Student: What stands out at this site on the target, a glutaredoxin family protein from Chloroflexota?

Tutor: An arginine on a helix, next to a phenylalanine. It offers both a positive, hydrogen-bonding tip and a long stem to pack against. Everything we say about structures and binding comes from computed predictions, not measurements.

Student: Here is the target: MTDADGVVEVTLYERAGCHLCEAAAARLEALAVTLPMRLERVDIESDEDLHRRFLVEIPVVAVGGMVVTREPVDLEAVRAAVLAARG

And the starting nanobody: QVQLAETGGGLVQPGGARTLSCAASESIFRFASMGWYRQAPGKPRELVAEILVTGTTYYGDSLKGRFTISRDNAANTVNLQMNNLAPEDTALYYCNALRLTGKTAYDYWGQGTQVTVSS

Backbone model:
């Protein structure tokens, strides 16, 4: 989903103690410096349905409500999805 | 009303092949990642294969390249080609569609189709 300024929301689904998630977050934050995107971090343990759904599948990255990559996180897939959402 | 419909299950001999198919409504198919999961008795449900809207695929670790997921956008179907089947592949196979909105996961599951590999 983009806001009125064309900034694309990118969501990282994660949990505390997940080192792959922490690495993904750092890489996505660096990508956000160069792209019109906003990183939202969602802790799957904050919601029982998310926890049940994603317990063994994190990190998961979604753009516009669509999953675009998982581990290993593909930053070029994220970049392409952000650019497509601005379209 | 049922929005995902699996077909293709049944009895298969070891070493055999089978294709599972999942038909989805256009509204699901267009925006959701689609996948196949399986559950054997007494075991947790596990990912078999997922195909994203972008066409990128992911496979469960235990499959060793024997399975291939594909999508047919004209037919709104997702297919799972299973080769070199073994008794360990006996399970109920579920089609899944996933769409995410913030903290909400919209999960759609089929009723499952049984694949039984005779020993």
């Amino acid at each position: 989903m983009t806001d009125a300024d064309g900034v694309v929301e990118v969501t990282l689904y994660e949990r505390a103690g997940c080192h792959l998630c922490e690495a993904a977050a750092a890489r996505l934050e660096a990508l956000a410096v160069t792209l019109p995107m906003r990183l939202e971090r969602v802790d799957i343990e904050s919601d029982e349905d998310l926890h049940r759904r994603f317990l063994v599948e994190i990190p998961v990255v979604a753009v516009g409500g669509m999953v675009v990559t998982r581990e290993p996180v593909d930053l070029e897939a994220v970049r392409a999805a952000v650019l497509a959402a601005r379209g | 009303q049922v929005q995902l419909a699996e077909t293709g299950g049944g009895l298969v001999q070891p070493g055999g092949a089978r294709t599972l198919s999942c038909a989805a409504s256009e509204s699901i198919f267009r925006f959701a990642s689609m996948g196949w999961y399986r559950q054997a008795p007494g075991k947790p449900r596990e990912l078999v294969a997922e195909i994203l809207v972008t066409g990128t695929t992911y496979y469960g670790d235990s499959l060793k390249g024997r399975f291939t997921i594909s999508r047919d956008n004209a037919a709104n179907t997702v297919n799972l080609q299973m080769n070199n089947l073994a008794p360990e592949d006996t399970a109920l196979y579920y089609c899944n569609a996933l769409r995410l909105t913030g903290k909400t996961a919209y999960d759609y599951w089929g009723q499952g189709t049984q694949v039984t590999v005779s020993s």

Numbering sequentially along each chain, how do they meet?

Tutor: That arginine, the target's R53, touches the binder's framework Y37 and its CDR3 residues N96, L98 and D107. CDR3 also reaches the target's Y13, V42, F54 and G65, while CDR2 lies along the target strand from M66 to R70.

Student: After V53A in CDR2 and G102R in CDR3, does the binder attach better?

Tutor: Yes, it is predicted to, and both edits carry forward. The binder's A53 still packs on the target's M66. R102 trades glycine's backbone hydrogen bond to the target's Y13 for salt bridges with its E9 and E40. The binder's E50 also gains a salt bridge to the target's R53, though N96 loses its bond there. Neither edit can take sole credit.

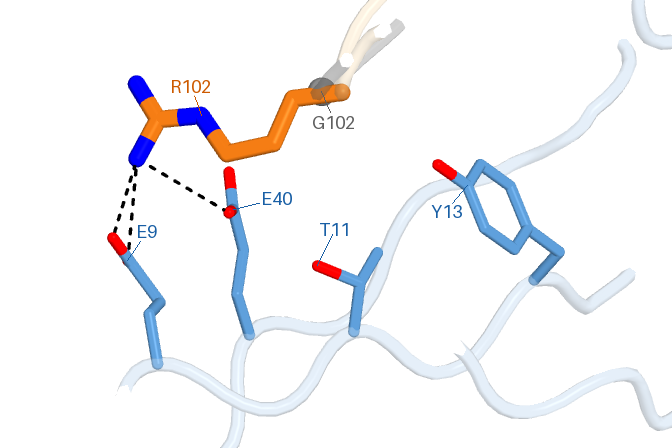
G102R near the target's E9, Y13 and E40, with the old residue gray, the new one orange and target residues blue. Here and below, any dashes link polar atoms that lie close in one sampled model; the text counts only contacts that most of the models share.

Student: How does Y58W in CDR2 affect the favourability of binding?

Tutor: It goes down in the prediction, so Y58 stays. Tyrosine packs on the target's R70 and hydrogen-bonds to its backbone. Tryptophan keeps only the packing. Losing the hydroxyl probably costs more than the backbone bonds gained elsewhere repay.

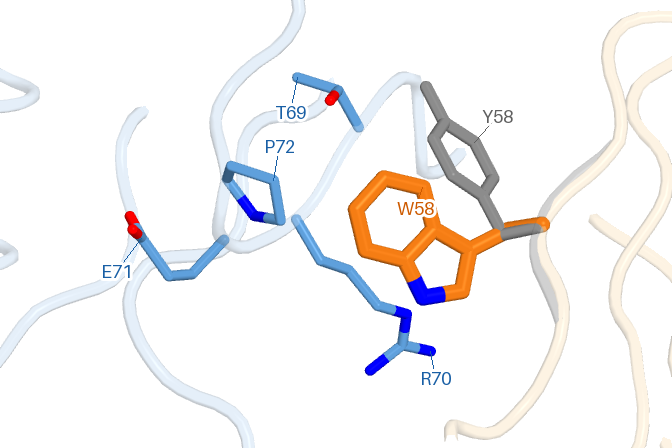
Y58W near the target's T69 and R70, with the old binder laid onto the new pose.

Student: Gain, loss or no change from T54K in CDR2 with L98Q in CDR3?

Tutor: A large predicted loss, so both are dropped. The binder's T54 packs on the target's V68, and L98 on its R53 and F54. The variant has no reliable placement to inspect, but a long charged chain or a polar amide could suit those greasy contacts poorly.

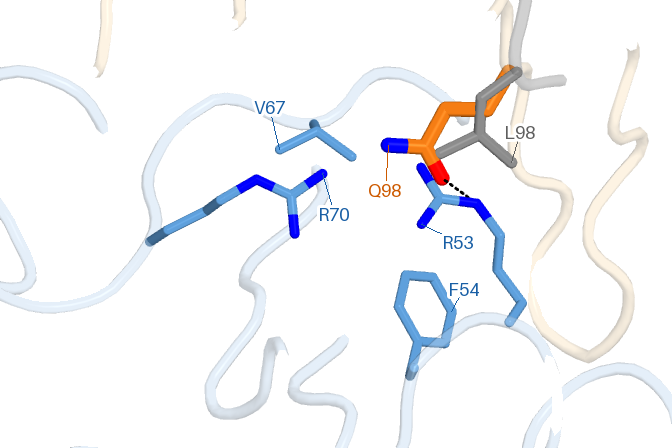
L98Q beside the target's R53, F54 and V67.

Student: With R30S in CDR1 and Y106K in CDR3, is the binder a weaker or stronger partner?

Tutor: Neither, the prediction suggests, and the round is set aside. These positions make no lasting contact with the target before or after. The binder's K103 picks up a salt bridge to the target's E40, without evident benefit.

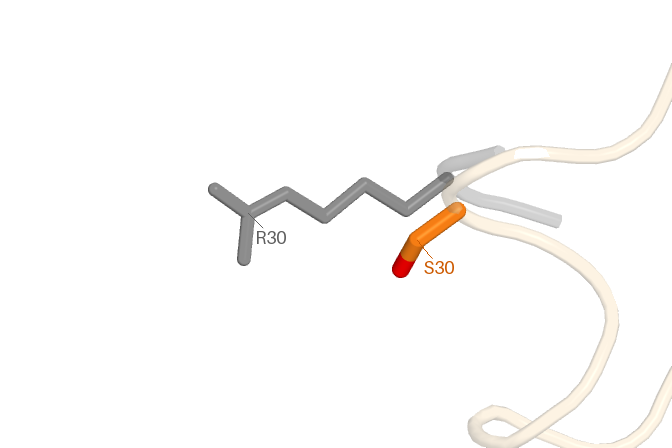
R30S, with no target residue close enough to draw.

Student: Does S33N in CDR1 make it attach better?

Tutor: No, it is predicted to attach far less well, so serine stays. S33 only grazes the target's V67, and with asparagine the binder has no dependable pose. That light contact doesn't explain so large a drop, though there may be little room for a bigger side chain.

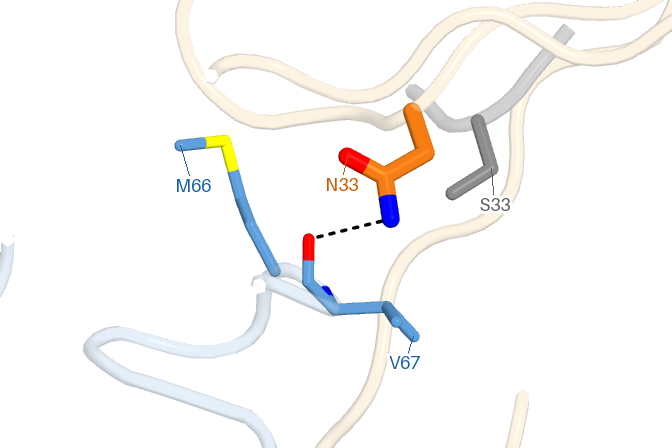
S33N beside the target's M66 and V67.

Student: What does R102P in CDR3 do to the favourability of binding?

Tutor: The computed favourability is about the same, and arginine stays. Proline gives up the salt bridges to the target's E9 and E40 and merely brushes its Y13, E40, V42 and L50. Those bridges therefore seem dispensable, perhaps because water competes for the charges or because proline compensates by stiffening the loop.

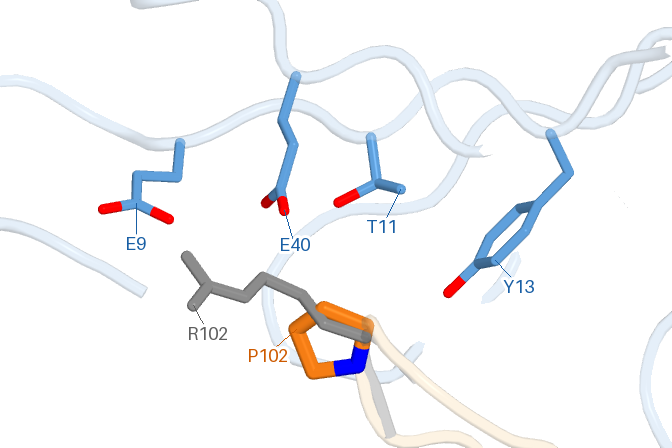
R102P near the target's E9, Y13 and E40.

Student: Gain, loss or no change from F29S in CDR1?

Tutor: A predicted gain, giving a new best design so far. Phenylalanine has no steady contact, and serine only skims the target's M66. The differences lie elsewhere: the binder's A32 forms a backbone-to-backbone hydrogen bond with the target's V67, and its S33 and N96 bond to the target's R53. Removing the ring may let CDR1 settle against the strand.

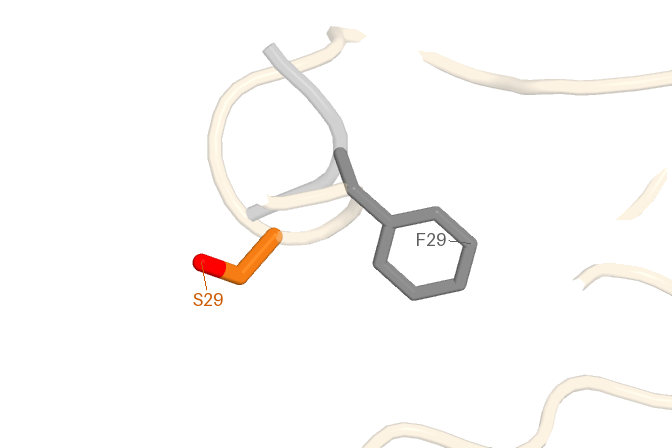
F29S, with the old binder laid onto the new pose and no target residue close enough to draw.

Student: Is the variant with L98F and D107L, both in CDR3, a weaker or stronger partner?

Tutor: Weaker, by prediction, so neither is kept. F98 retains the packing on the target's R53 and F54 and adds its V67. L107 packs on the target's D49 and R53, but the aspartate's salt bridge to R53 is gone, as is N96's hydrogen bond. Extra packing seems a poor trade for the arginine's polar partners, though the larger ring could also be responsible.

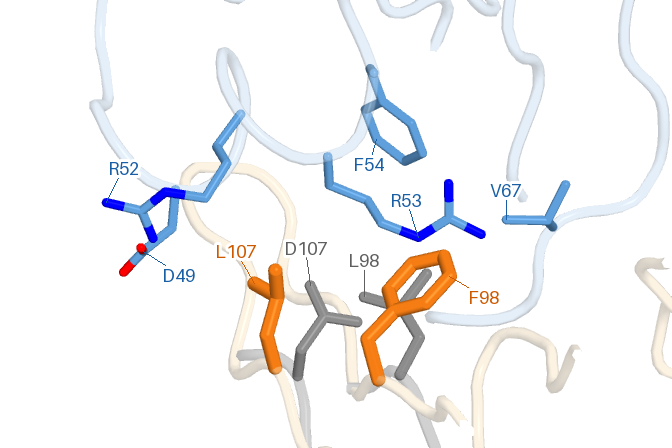
L98F and D107L around the target's D49, R53, F54 and V67.

Student: After R102K and K103Y in CDR3, does it attach better?

Tutor: Yes, in the prediction, and this becomes the best design so far. R102 by now bridges only to the target's E40. K102 reaches both E9 and E40, and its backbone bonds to the target's Y13. Where K103 hardly meets the target's D47 and L50, tyrosine packs on its V42. A ring suits that nonpolar side chain, but either edit could supply the benefit.

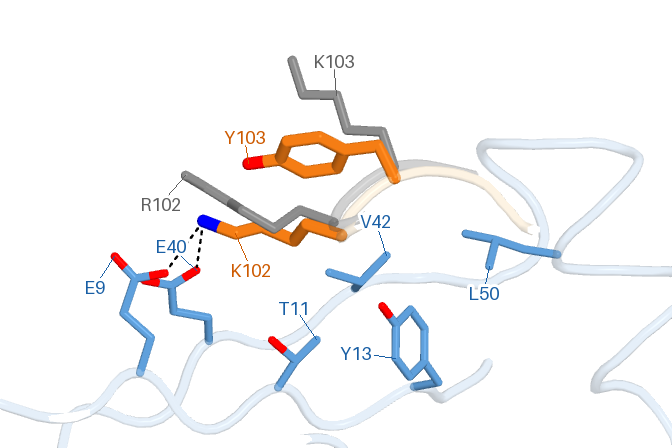
R102K and K103Y near the target's E9, Y13, E40 and V42.

Student: How do E50A in CDR2 and T104R in CDR3 affect favourability?

Tutor: It falls steeply in the prediction, and both are discarded. The binder's E50, despite sitting near the target's negative E57, forms salt bridges with its R53 and R70. T104 hydrogen-bonds to the target's D47. The variant finds no trustworthy pose. Removing the charge between the arginines is a plausible cause, but the bulky R104 may contribute.

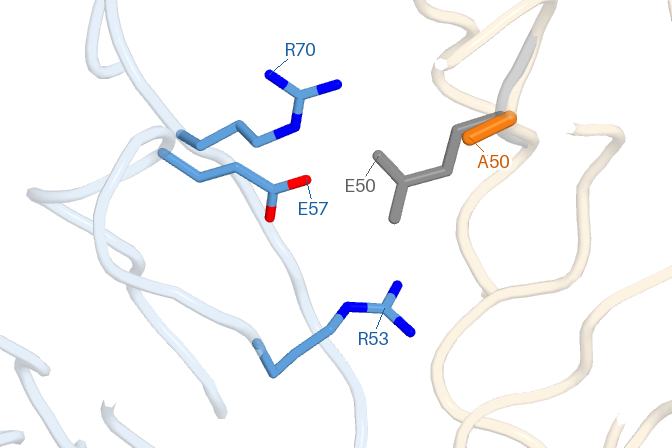
E50A near the target's R53, E57 and R70, with the variant laid onto the earlier design's pose.

Student: Gain, loss or no change from S29T in CDR1 with Y103F in CDR3?

Tutor: No real change is predicted, and the pair isn't adopted. Threonine skims the target's M66 as serine does. F103 rests more lightly on the target's V42 than tyrosine does, also brushing its E40, D47 and L50. The hydroxyl at 103 appears to matter little.

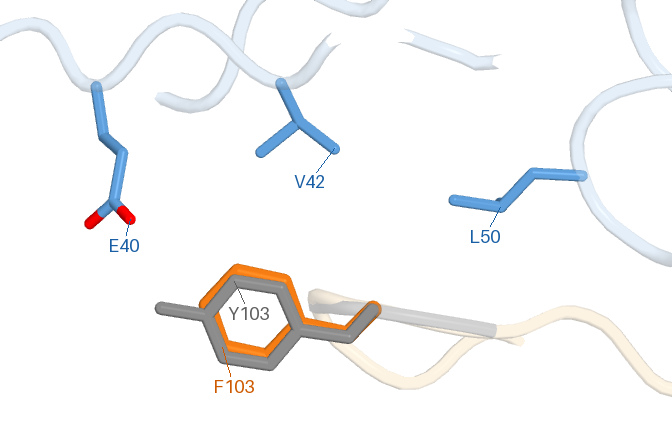
Y103F near the target's E40, V42 and L50.

Student: Do L100I and T101I in CDR3 make a weaker or stronger partner?

Tutor: A weaker one is expected, so both are left behind. Leucine packs on the target's Y13 and F54, whereas isoleucine keeps only F54. Position 101 also loses its backbone hydrogen bond to Y13. Isoleucine branches close to the backbone, so it may fit differently at 100 and shift the loop away from that tyrosine.

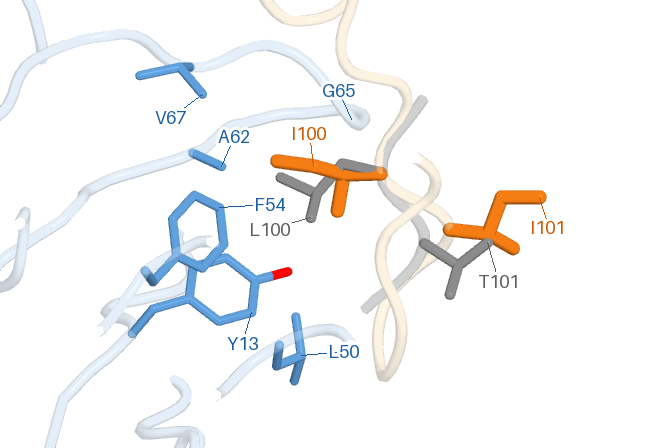
L100I and T101I near the target's Y13 and F54.

Student: Does A105V in CDR3 help it attach?

Tutor: No, it is predicted to attach less well, and alanine stays. Alanine lightly touches the target's D47, D49, L50 and R53. Valine packs on L50 and R53, but the binder's S33 loses its hydrogen bond to R53, and T104 its bond to D47. The added bulk probably nudges these partners apart.

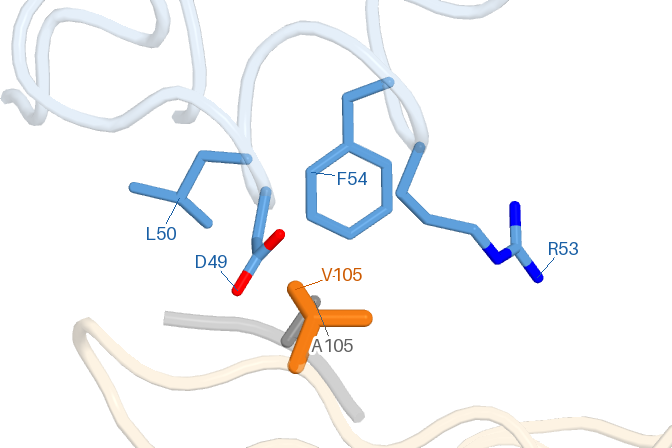
A105V against the target's D49, L50 and R53.

Student: What happens to favourability with Y103L and A105D in CDR3?

Tutor: The computed favourability drops sharply, and neither is kept. No convincing pose emerges, so the new contacts are unknown. Leucine replaces the ring that lies on the target's V42, while aspartate brings negative charge to a seemingly tight spot near its D47 and D49. Repulsion and crowding are reasonable guesses.

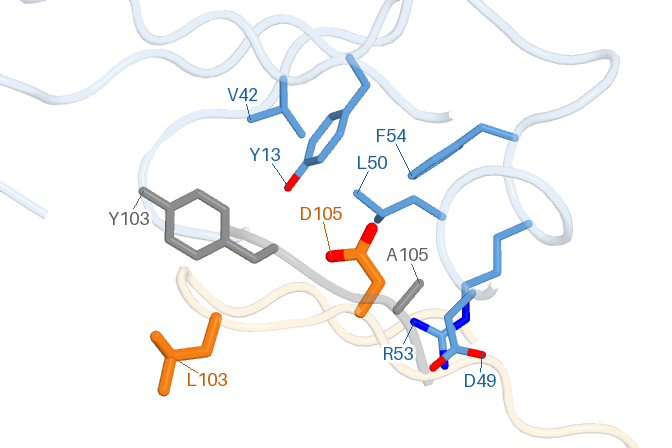
Y103L and A105D near the target's V42, D49, L50 and R53.

Student: Gain, loss or no change from A32S in CDR1 with L100Y in CDR3?

Tutor: A large predicted loss, with no credible placement, so both are dropped. A32 bonds to the backbone of the target's V67, and L100 packs on its Y13 and F54. Tyrosine may be too large there, or serine may disturb the strand pairing.

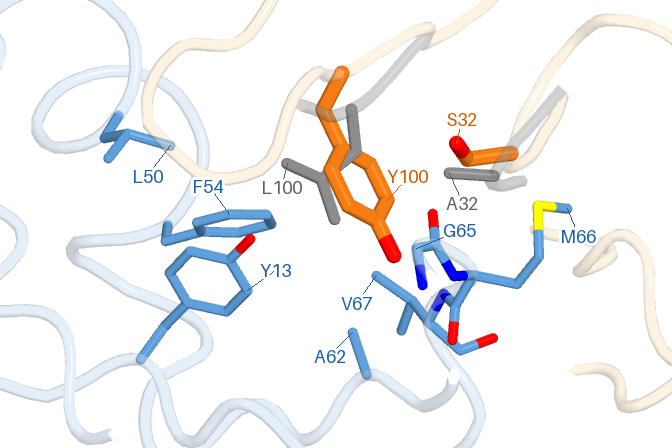
A32S and L100Y near the target's Y13, F54 and V67.

Student: Is the variant pairing A32S with L98Q a weaker or stronger partner?

Tutor: Far weaker, the prediction says, and it is not kept. S32 packs on the target's M66 and still bonds to V67's backbone, but the backbone-to-backbone pairing is gone. Q98 packs on the target's R53 and F54 as leucine does, though burying an amide may be costly. Each edit also appears in another heavy predicted loss, but never alone, so blame stays unassigned.

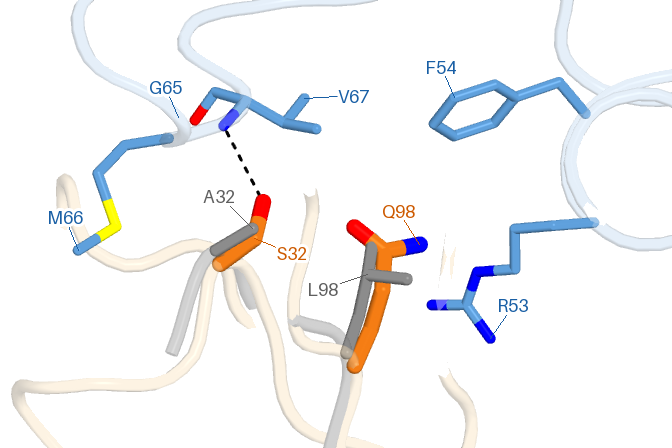
A32S and L98Q near the target's R53, F54, M66 and V67.

Student: Which design is best overall?

Tutor: The one carrying F29S, V53A, G102K and K103Y, predicted to bind far better than the start, with a confidently modelled interface: QVQLAETGGGLVQPGGARTLSCAASESISRFASMGWYRQAPGKPRELVAEILATGTTYYGDSLKGRFTISRDNAANTVNLQMNNLAPEDTALYYCNALRLTKYTAYDYWGQGTQVTVSS

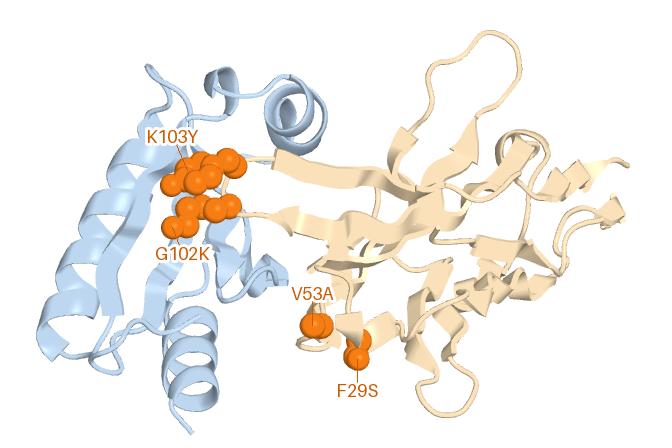
The final complex, target pale blue and binder pale orange, with side chains that differ from the start as orange spheres.

Student: So what does this target want from a binder?

Tutor: The predictions favor polar partners around the target's R53: the binder's acidic E50 and D107, with S33 and N96 giving hydrogen bonds. They favor leucines at binder positions 98 and 100 against the target's F54 and Y13, and Y58 with its hydroxyl on the backbone of the target's R70. In CDR1, they favor a small residue at 29 and A32 paired with the target's V67.

In CDR3, they favor an aromatic ring at 103 near the target's V42 and T104 bonded to its D47. K102 suits the target's E9 and E40, though charge there seems optional. They disfavor enlarging the binder's S33 or A105 and swapping Y58 for tryptophan. Less certainly, because those edits come in pairs, they disfavor removing the acids, replacing the leucines or changing A32. Extra packing that costs hydrogen bonds or salt bridges tends not to pay here.